A methionine on one strand of the target, a DUF6265 domain-containing protein from the Bacteroidota/Chlorobiota group, lay where the strand, first helix and tail of a 65-residue minibinder converged.

Target sequence: MIKKIAPLSILLFVSISLNAQAPDPALPELAWLTGYWTSTEDGTTIEELWTNGAGYMMLGVHRDVNENGRSSFEYLRIMRTREGIVYVASPGGKLGTTFTMIENIDQKVVFENLDHDFPQRIIYSRSGDTLTARIEDESGEKSMEWVWTKTKPKF

Starting binder: SRKKVENFTAEEMKKLARKFLEDHADDSGNPEADKELMDEVNSLSDDEEEKILKLAKKMMGTLVQ

Computed backbone of the complex, before any changes:
Amino acid sequence: MIKKIAPLSILLFVSISLNAQAPDPALPELAWLTGYWTSTEDGTTIEELWTNGAGYMMLGVHRDVNENGRSSFEYLRIMRTREGIVYVASPGGKLGTTFTMIENIDQKVVFENLDHDFPQRIIYSRSGDTLTARIEDESGEKSMEWVWTKTKPKF
Amino acid sequence: SRKKVENFTAEEMKKLARKFLEDHADDSGNPEADKELMDEVNSLSDDEEEKILKLAKKMMGTLVQ
Repeated sequence: MIKKIAPLSILLFVSISLNAQAPDPALPELAWLTGYWTSTEDGTTIEELWTNGAGYMMLGVHRDVNENGRSSFEYLRIMRTREGIVYVASPGGKLGTTFTMIENIDQKVVFENLDHDFPQRIIYSRSGDTLTARIEDESGEKSMEWVWTKTKPKF
Repeated sequence: SRKKVENFTAEEMKKLARKFLEDHADDSGNPEADKELMDEVNSLSDDEEEKILKLAKKMMGTLVQ
């Protein structure tokens, strides 16, 4: 009977058709990263702010303020492109370096650029109100890691 | 400490610290503090590894150079 096979074929075809062409502009797969994240240690404060997703984009900023009054910043953004989701880092607002998302599972996201000197991977992971960022080379042997706590912004 | 740095030599850490200061020089707003940090980086010998690590942890809050 022809109907025995048609239901399965229709389900597979409909699933492919429904999802292939219309990604969500809110980037819900990274909504766990949204927030204001801070850490203060030895008179040095680091801050990272991520907006919600809108227009296929999340905006970010990193600021560090050290005990001698020096500060620096980095503009960040995560964007959906035709090639996938990318992370763009602009230290001091200069021309950005782009990293491509290669993993996003269980509140861990990995962005990679093997043509960059260091880092070659940027990794965010979240557990409750704790955000960890790890940067590393391709081998994973050279690394730096930061830990923040989710914080209610004063603004 | 809530910041970890693994498997860098003292020379590599100083190179990254200098690059960090150079990449952010235009937006520091405090060139005297920048000079003091650069002088501190340059004054440490490679066998002062604990001091180099402490300085690098203090300076390198940003994720990309």

That methionine was M144. The binder's strand paired with the target backbone from S143 to V147, its helices reached the target's R70 and K94, and its tail lay against hydrophobic target residues including I135 and W146. All structures and binding changes here were computed from modelled interfaces, not measured.

## Mutant 1: R2→N

The binder's R2, just before its strand, made only backbone hydrogen bonds, to the target's E41 and V147. Compared with the start, R2→N showed a predicted gain in affinity. Asparagine kept those bonds, added one to the target's S39 and nestled against S39, E41 and I46, suggesting that a short polar group fitted here. This became the working design.

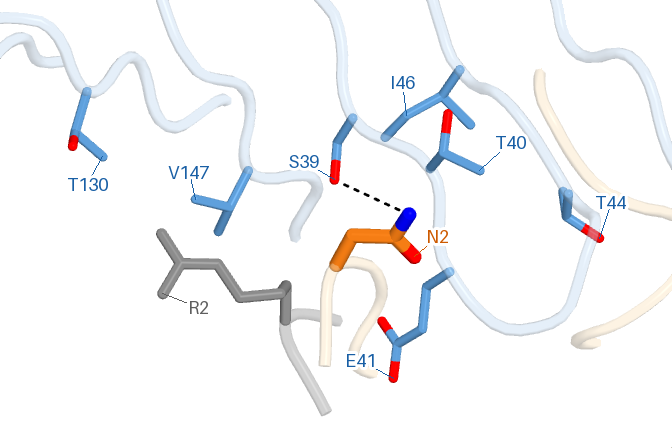
R2→N, old side chain gray and new orange, with target residues including S39, E41 and I46 in blue. The close-ups each come from a single predicted structure, whose polar contacts are dashed; the text goes by what most predictions agree on, which may be fewer bonds.

## Mutant 2: F8→L

F8, in the loop after the binder's strand, rested on the target's F118, K142, S143 and M144. F8→L weakened predicted binding. Leucine lost S143 while keeping the others, and probably filled the space less well than a flat ring.

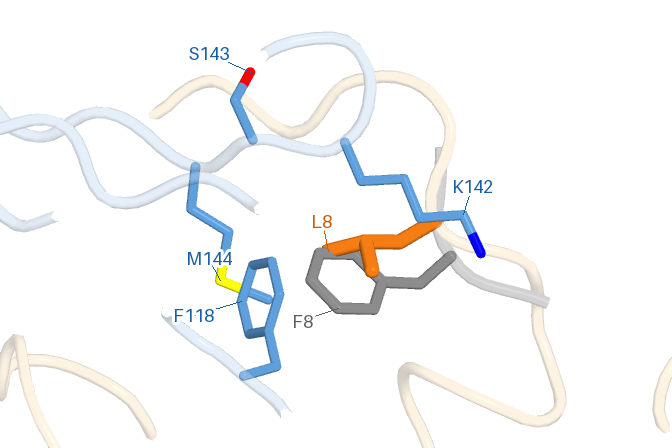
F8→L beside the target's F118, K142, S143 and M144.

## Mutant 3: D27→T

D27, between the binder's helices, leaned on the target's F73. After D27→T, predicted binding appeared about unchanged. Threonine met the same ring, so that contact apparently needed no charge. The mutation was not kept.

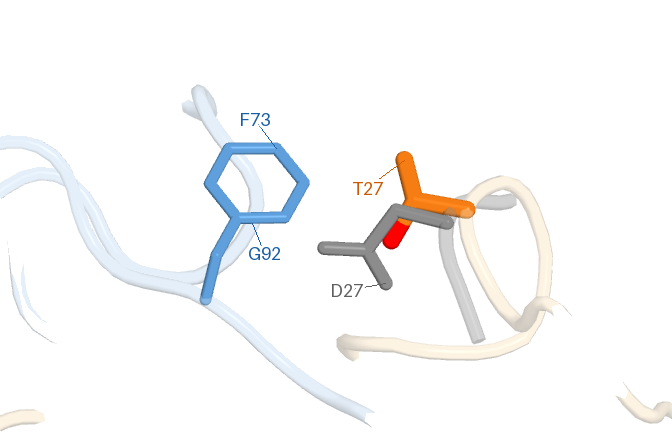
D27→T with the target's F73 and G92.

## Mutant 4: V64→M

The binder's tail residue V64 lay against the target's A89, F99 and P119. Relative to the working design, V64→M was expected to bind about the same. Methionine reached the target's I135 and M144 instead, while the binder's Q65 took over the A89 contact, plausibly an even trade. Valine stayed.

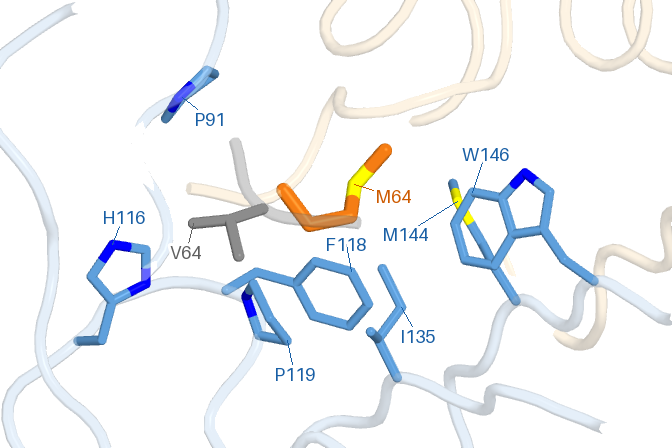
V64→M near the target's P119, I135 and M144.

## Mutant 5: S28→K

S28, in the binder's central loop, hydrogen-bonded through its backbone to the target's S71. The computed effect of S28→K was essentially null, and serine stayed. Lysine found no lasting partner, so either those bonds mattered little or new tail contacts with the target's M144 and W146 compensated.

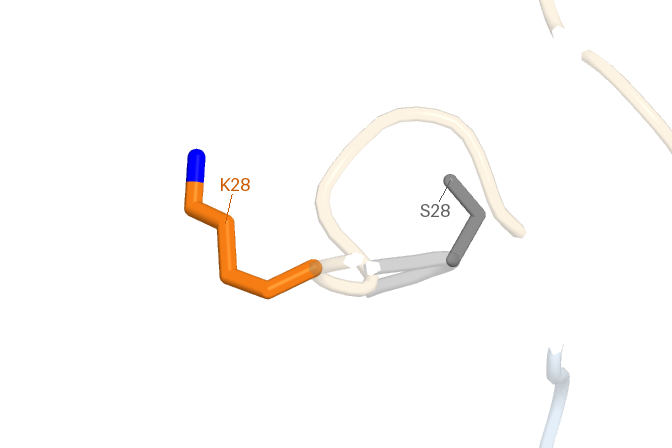
S28→K, with the old binder laid onto the new pose and no target residue close enough to draw.

## Mutant 6: F8→S

F8→S replaced the binder ring lying against the target's F118 and M144 with a small hydroxyl. The predicted verdict was severe impairment. The mutant could not be placed reliably on the target, perhaps because so much nonpolar surface was gone.

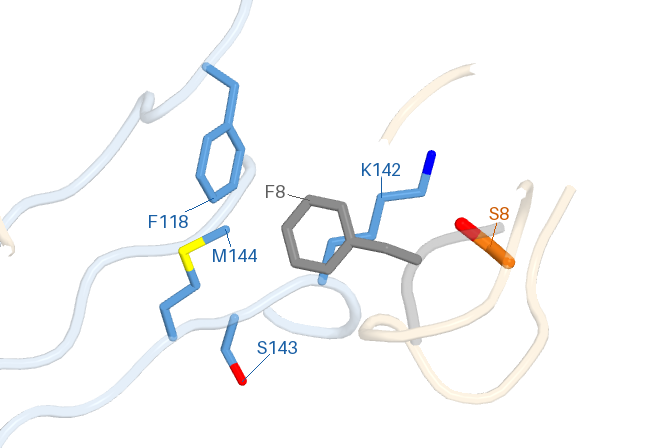
F8→S laid onto the earlier pose, beside the target's F118 and M144.

## Mutant 7: N2→K, H24→N, L63→P

The binder's N2 bonded to the target's S39, its first-helix H24 touched the target's S72 and P91, and its tail L63 sat against the target's A133, I135 and W146. Compared with the working design, the binder carrying N2→K, H24→N and L63→P showed a large predicted loss of affinity. No dependable structure emerged. Proline might have disrupted the tail's backbone bond to the target's E74, but no mutation could be blamed individually.

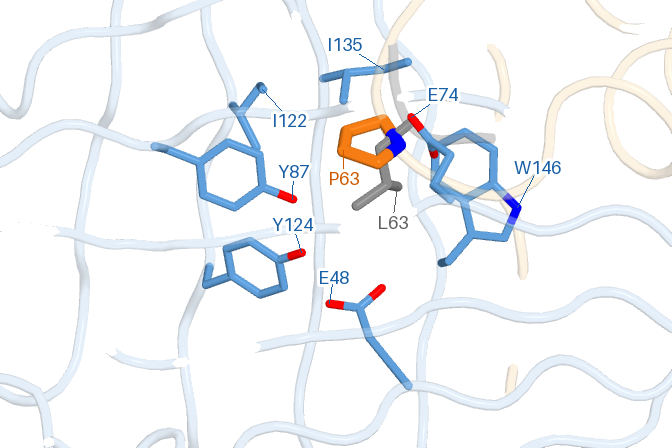
L63→P among the target's E74, I135 and W146.

## Mutant 8: K3→I

K3, on the binder's strand, formed a salt bridge with the target's D64 and touched W146. K3→I left predicted binding about unchanged and was not kept. Isoleucine retained the tryptophan contact, and the bridge seemed dispensable in this background.

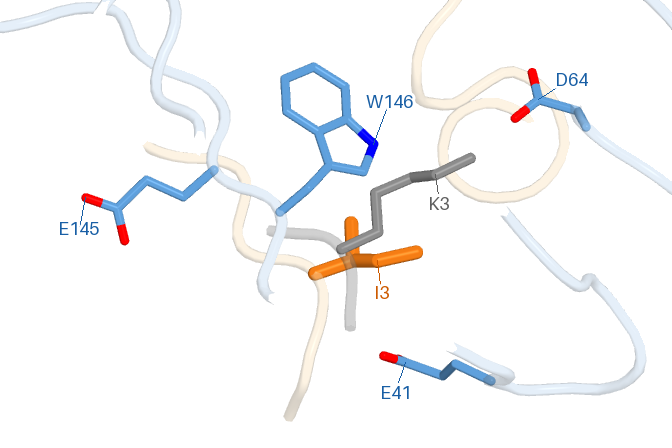
K3→I with the target's D64 and W146.

## Mutant 9: K3→I, F8→V, L37→Y

The binder's K3 paired with the target's D64, its F8 covered the target's F118 and M144, and its second-helix L37 grazed the target's R70. After K3→I, F8→V and L37→Y, modelled binding looked much the same. Valine only brushed the target's K142 and S143, whereas tyrosine hydrogen-bonded to N66 and N68 and leaned on R70. Those gains may have offset the missing ring, though tyrosine was never tested alone. None was carried forward.

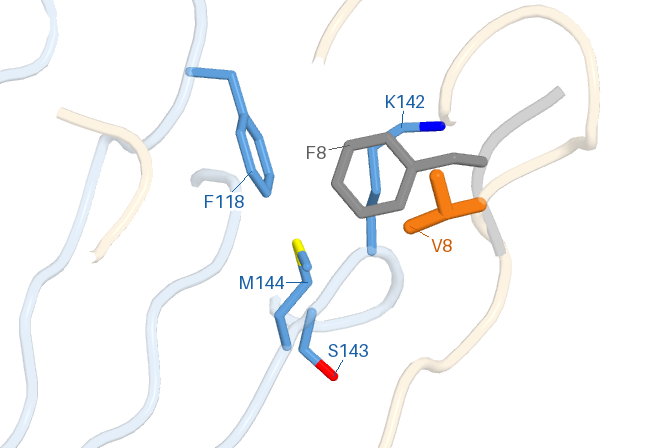
F8→V beside the target's F118, K142, S143 and M144.

## Mutant 10: M60→H

M60, in the binder's tail, touched the target's M144. Relative to the working design, M60→H was predicted to bind about equally. Histidine lay against the target's I46 and D64 instead, apparently a comparable resting place. Methionine stayed.

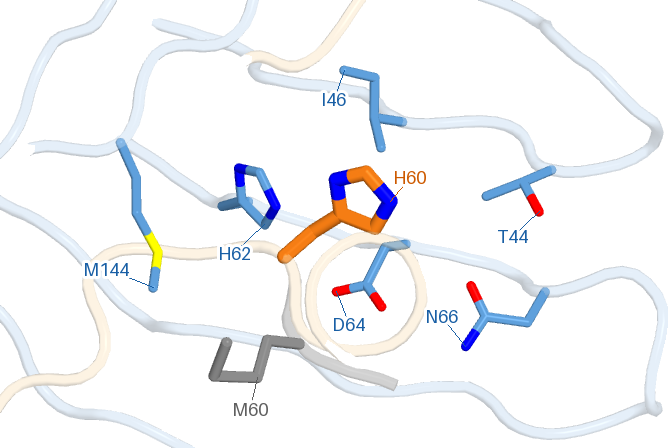
M60→H with the target's I46, D64 and M144.

## Mutant 11: E6→R, F8→W, L16→I

The binder's E6 paired backbones with the target's S143, while its F8 pressed on the target's F118 and M144 and its first-helix L16 skimmed them. The computed effect of E6→R, F8→W and L16→I was strongly unfavorable. The binding arrangement was uncertain, leaving crowding by tryptophan as only one possible cause.

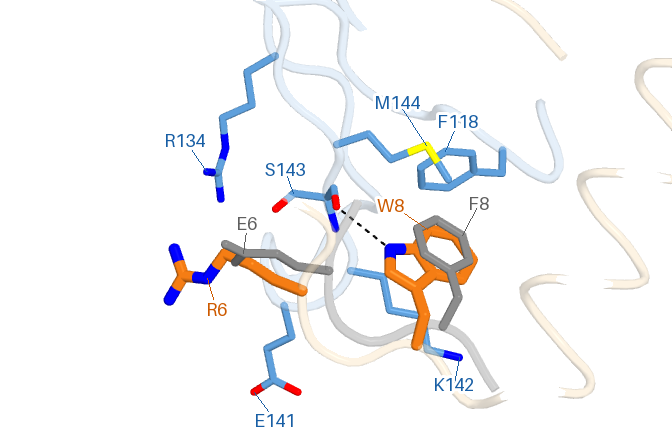
F8→W and E6→R near the target's F118, S143 and M144.

## Mutant 12: N2→K, H24→N, G61→F

The binder's tail residue G61 made a backbone bond to the target's H62, while its N2 and H24 met the target's S39 and P91, respectively. With N2→K, H24→N and G61→F introduced, the predicted verdict was impairment. No trustworthy contacts could be read. The mutations shared with mutant 7 may have hurt both, although losing a flexible glycine could also have contributed.

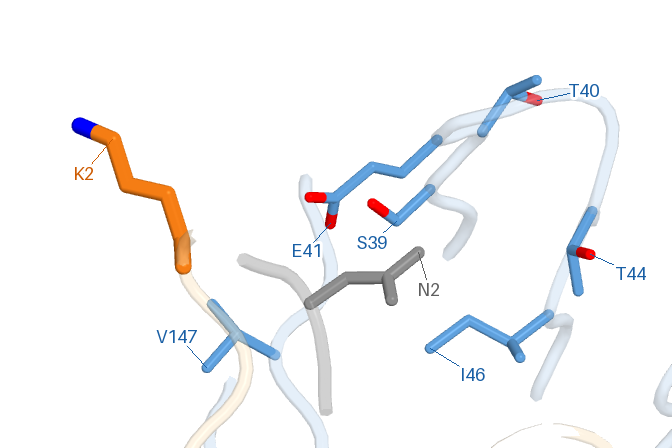
N2→K laid onto the earlier pose, near the target's S39, E41 and I46.

## Mutant 13: E22→Q

E22, on the binder's first helix, scarcely reached the target's K94. Compared with the working design, E22→Q showed no real change in predicted affinity. Glutamine was equally peripheral, suggesting that the charge contributed little. It was not kept.

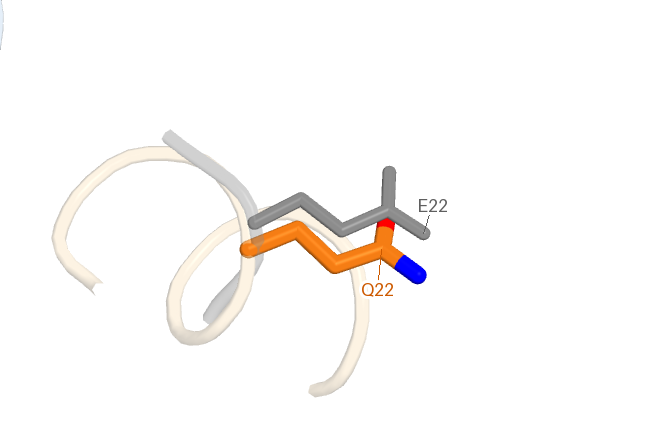
E22→Q, with no target residue close enough to draw.

## Mutant 14: F8→W

F8→W alone enlarged the binder ring lodged among the target's F118, K142, S143 and M144. It weakened predicted binding. The complex was poorly defined, but the indole was plausibly too bulky. The steeper loss in mutant 11 implied that the accompanying mutations there had added harm.

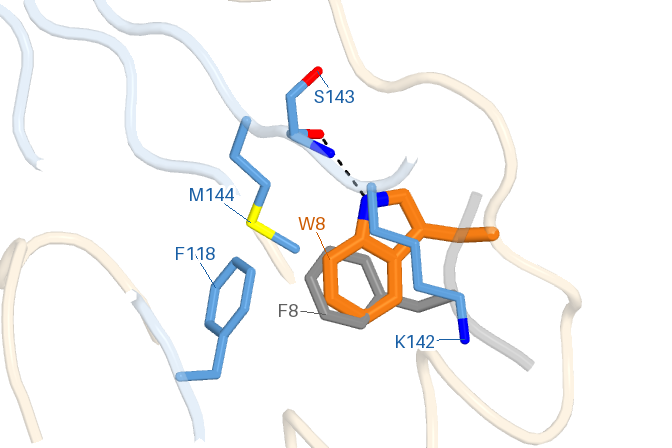
F8→W beside the target's F118, K142, S143 and M144.

## Mutant 15: F8→Y, K15→M, D34→G

The binder's F8 sat on the target's F118 and M144, its first-helix K15 grazed the target's D117, and its second-helix D34 formed a salt bridge with the target's R70. After F8→Y, K15→M and D34→G, predicted binding appeared sharply reduced. No clear placement emerged. A buried hydroxyl, a lost bridge or a helix loosened by glycine could each have contributed.

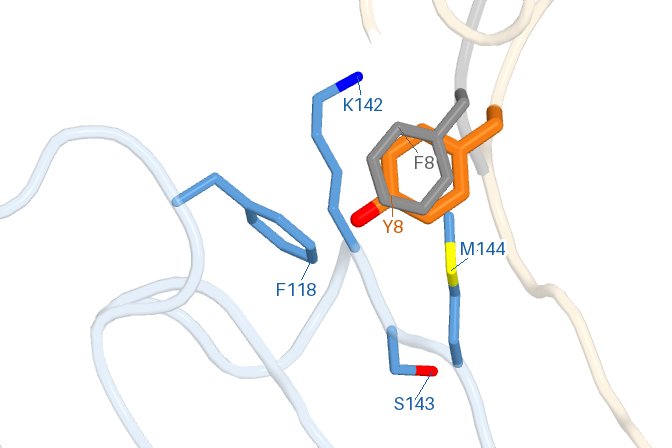
F8→Y with the target's F118, K142, S143 and M144.

## Mutant 16: F20→H

F20, on the binder's first helix, lay against the target's R70. Relative to the working design, F20→H was predicted to bind far better. Histidine hydrogen-bonded to that arginine, and the binder's M60 and G61 gained backbone bonds to the target's W146 and S72, respectively. A polar ring probably suited the charged neighbor better than a plain hydrocarbon. This became the working design.

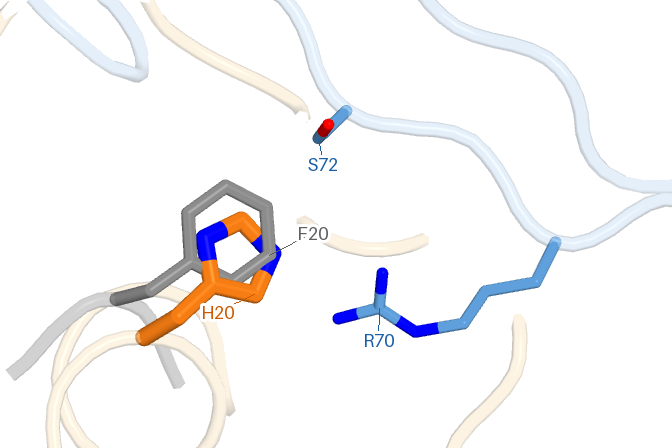
F20→H with the target's R70 and S72.

## Mutant 17: N7→G, D27→T, Q65→W

The binder's loop residue N7 hydrogen-bonded to the backbone of the target's E141. Its D27 now only skimmed the target's G92 and K94, as did its terminal Q65 the target's F118, P119 and M144. The computed effect of N7→G, D27→T and Q65→W was strongly favorable.

Tryptophan settled on the target's F118 and M144, with backbone bonds to H116 and F118. Threonine touched the target's F73, the binder's D26 gained a salt bridge to the target's K94, and glycine gave up the E141 bond. A large ring anchoring the tail on nonpolar surface was an attractive explanation, but no mutant isolated it. All three entered the working design.

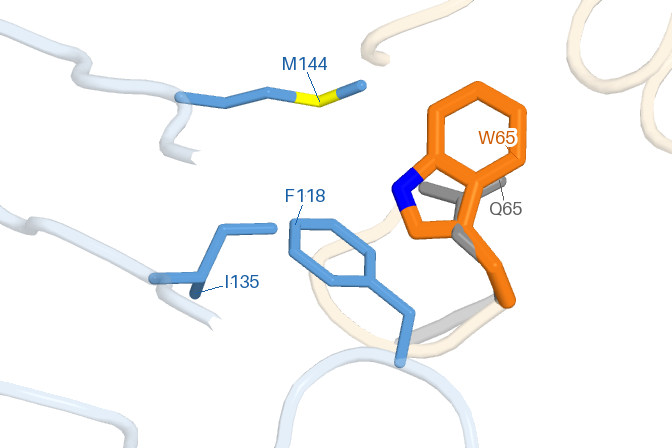
Q65→W beside the target's F118, I135 and M144.

## Mutant 18: K3→I

In this working design, the binder's K3 engaged the target only through the salt bridge to D64. With K3→I introduced, the predicted verdict was impairment. Isoleucine contacted the target's E41, I46 and W146, while the binder's N2 lost its bond to the target's S39 and its packing on E41 and I46. Since the same mutation had been neutral earlier, the cost of losing the bridge probably depended on the surrounding interface.

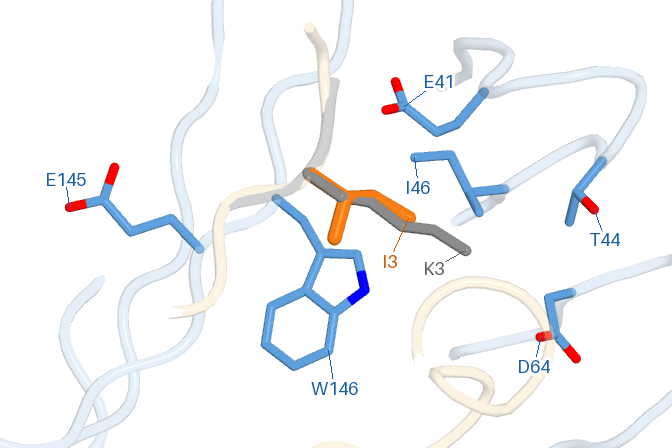
K3→I among the target's E41, I46, D64 and W146.

## Mutant 19: K3→L

K3→L put another nonpolar residue in place of the binder lysine paired with the target's D64. Compared with the working design, it showed a predicted loss of affinity. Leucine touched the target's W146, but the bridge disappeared, as did distant backbone bonds to the target's S71 and K94. Hydrophobic contact apparently could not replace the charge pair in this background.

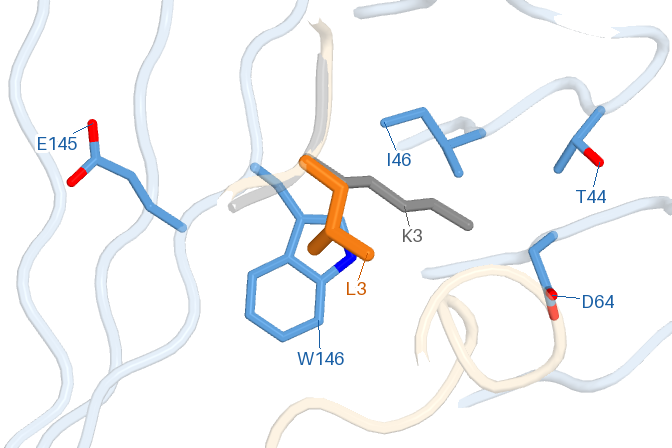
K3→L near the target's D64 and W146.

## What the predictions favored

The best design was mutant 17, carrying R2→N, N7→G, F20→H, D27→T and Q65→W, and it was predicted to bind far better than the start.

Final binder: SNKKVEGFTAEEMKKLARKHLEDHADTSGNPEADKELMDEVNSLSDDEEEKILKLAKKMMGTLVW

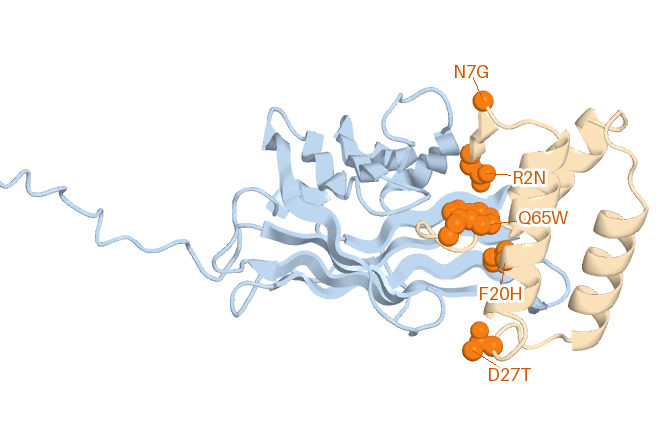
The final complex, target pale blue and binder pale orange, with side chains that differ from the start as orange spheres.

The predictions favored a binder strand paired along the target's S143 to V147, flanked by asparagine at binder position 2 and phenylalanine at 8. Around the target's R70 they favored a hydrogen-bonding histidine at binder position 20, accompanied by the binder's acidic D34. The best tail was hydrophobic, with M60, L63, V64 and W65 spread over the target's F99, F118, I135, M144 and W146, although support for the tail tryptophan came only from a combined mutant.

Binder positions 22, 27, 28, 60 and 64 each tolerated the substitution tried. The changes to avoid were shrinking or enlarging the binder's F8, tolerated only alongside K3→I and L37→Y, and, in the final background, replacing its K3 with a nonpolar residue opposite the target's D64. Combinations containing L63→P, D34→G, or N2→K with H24→N were also disfavored, though the responsible mutations remained unresolved.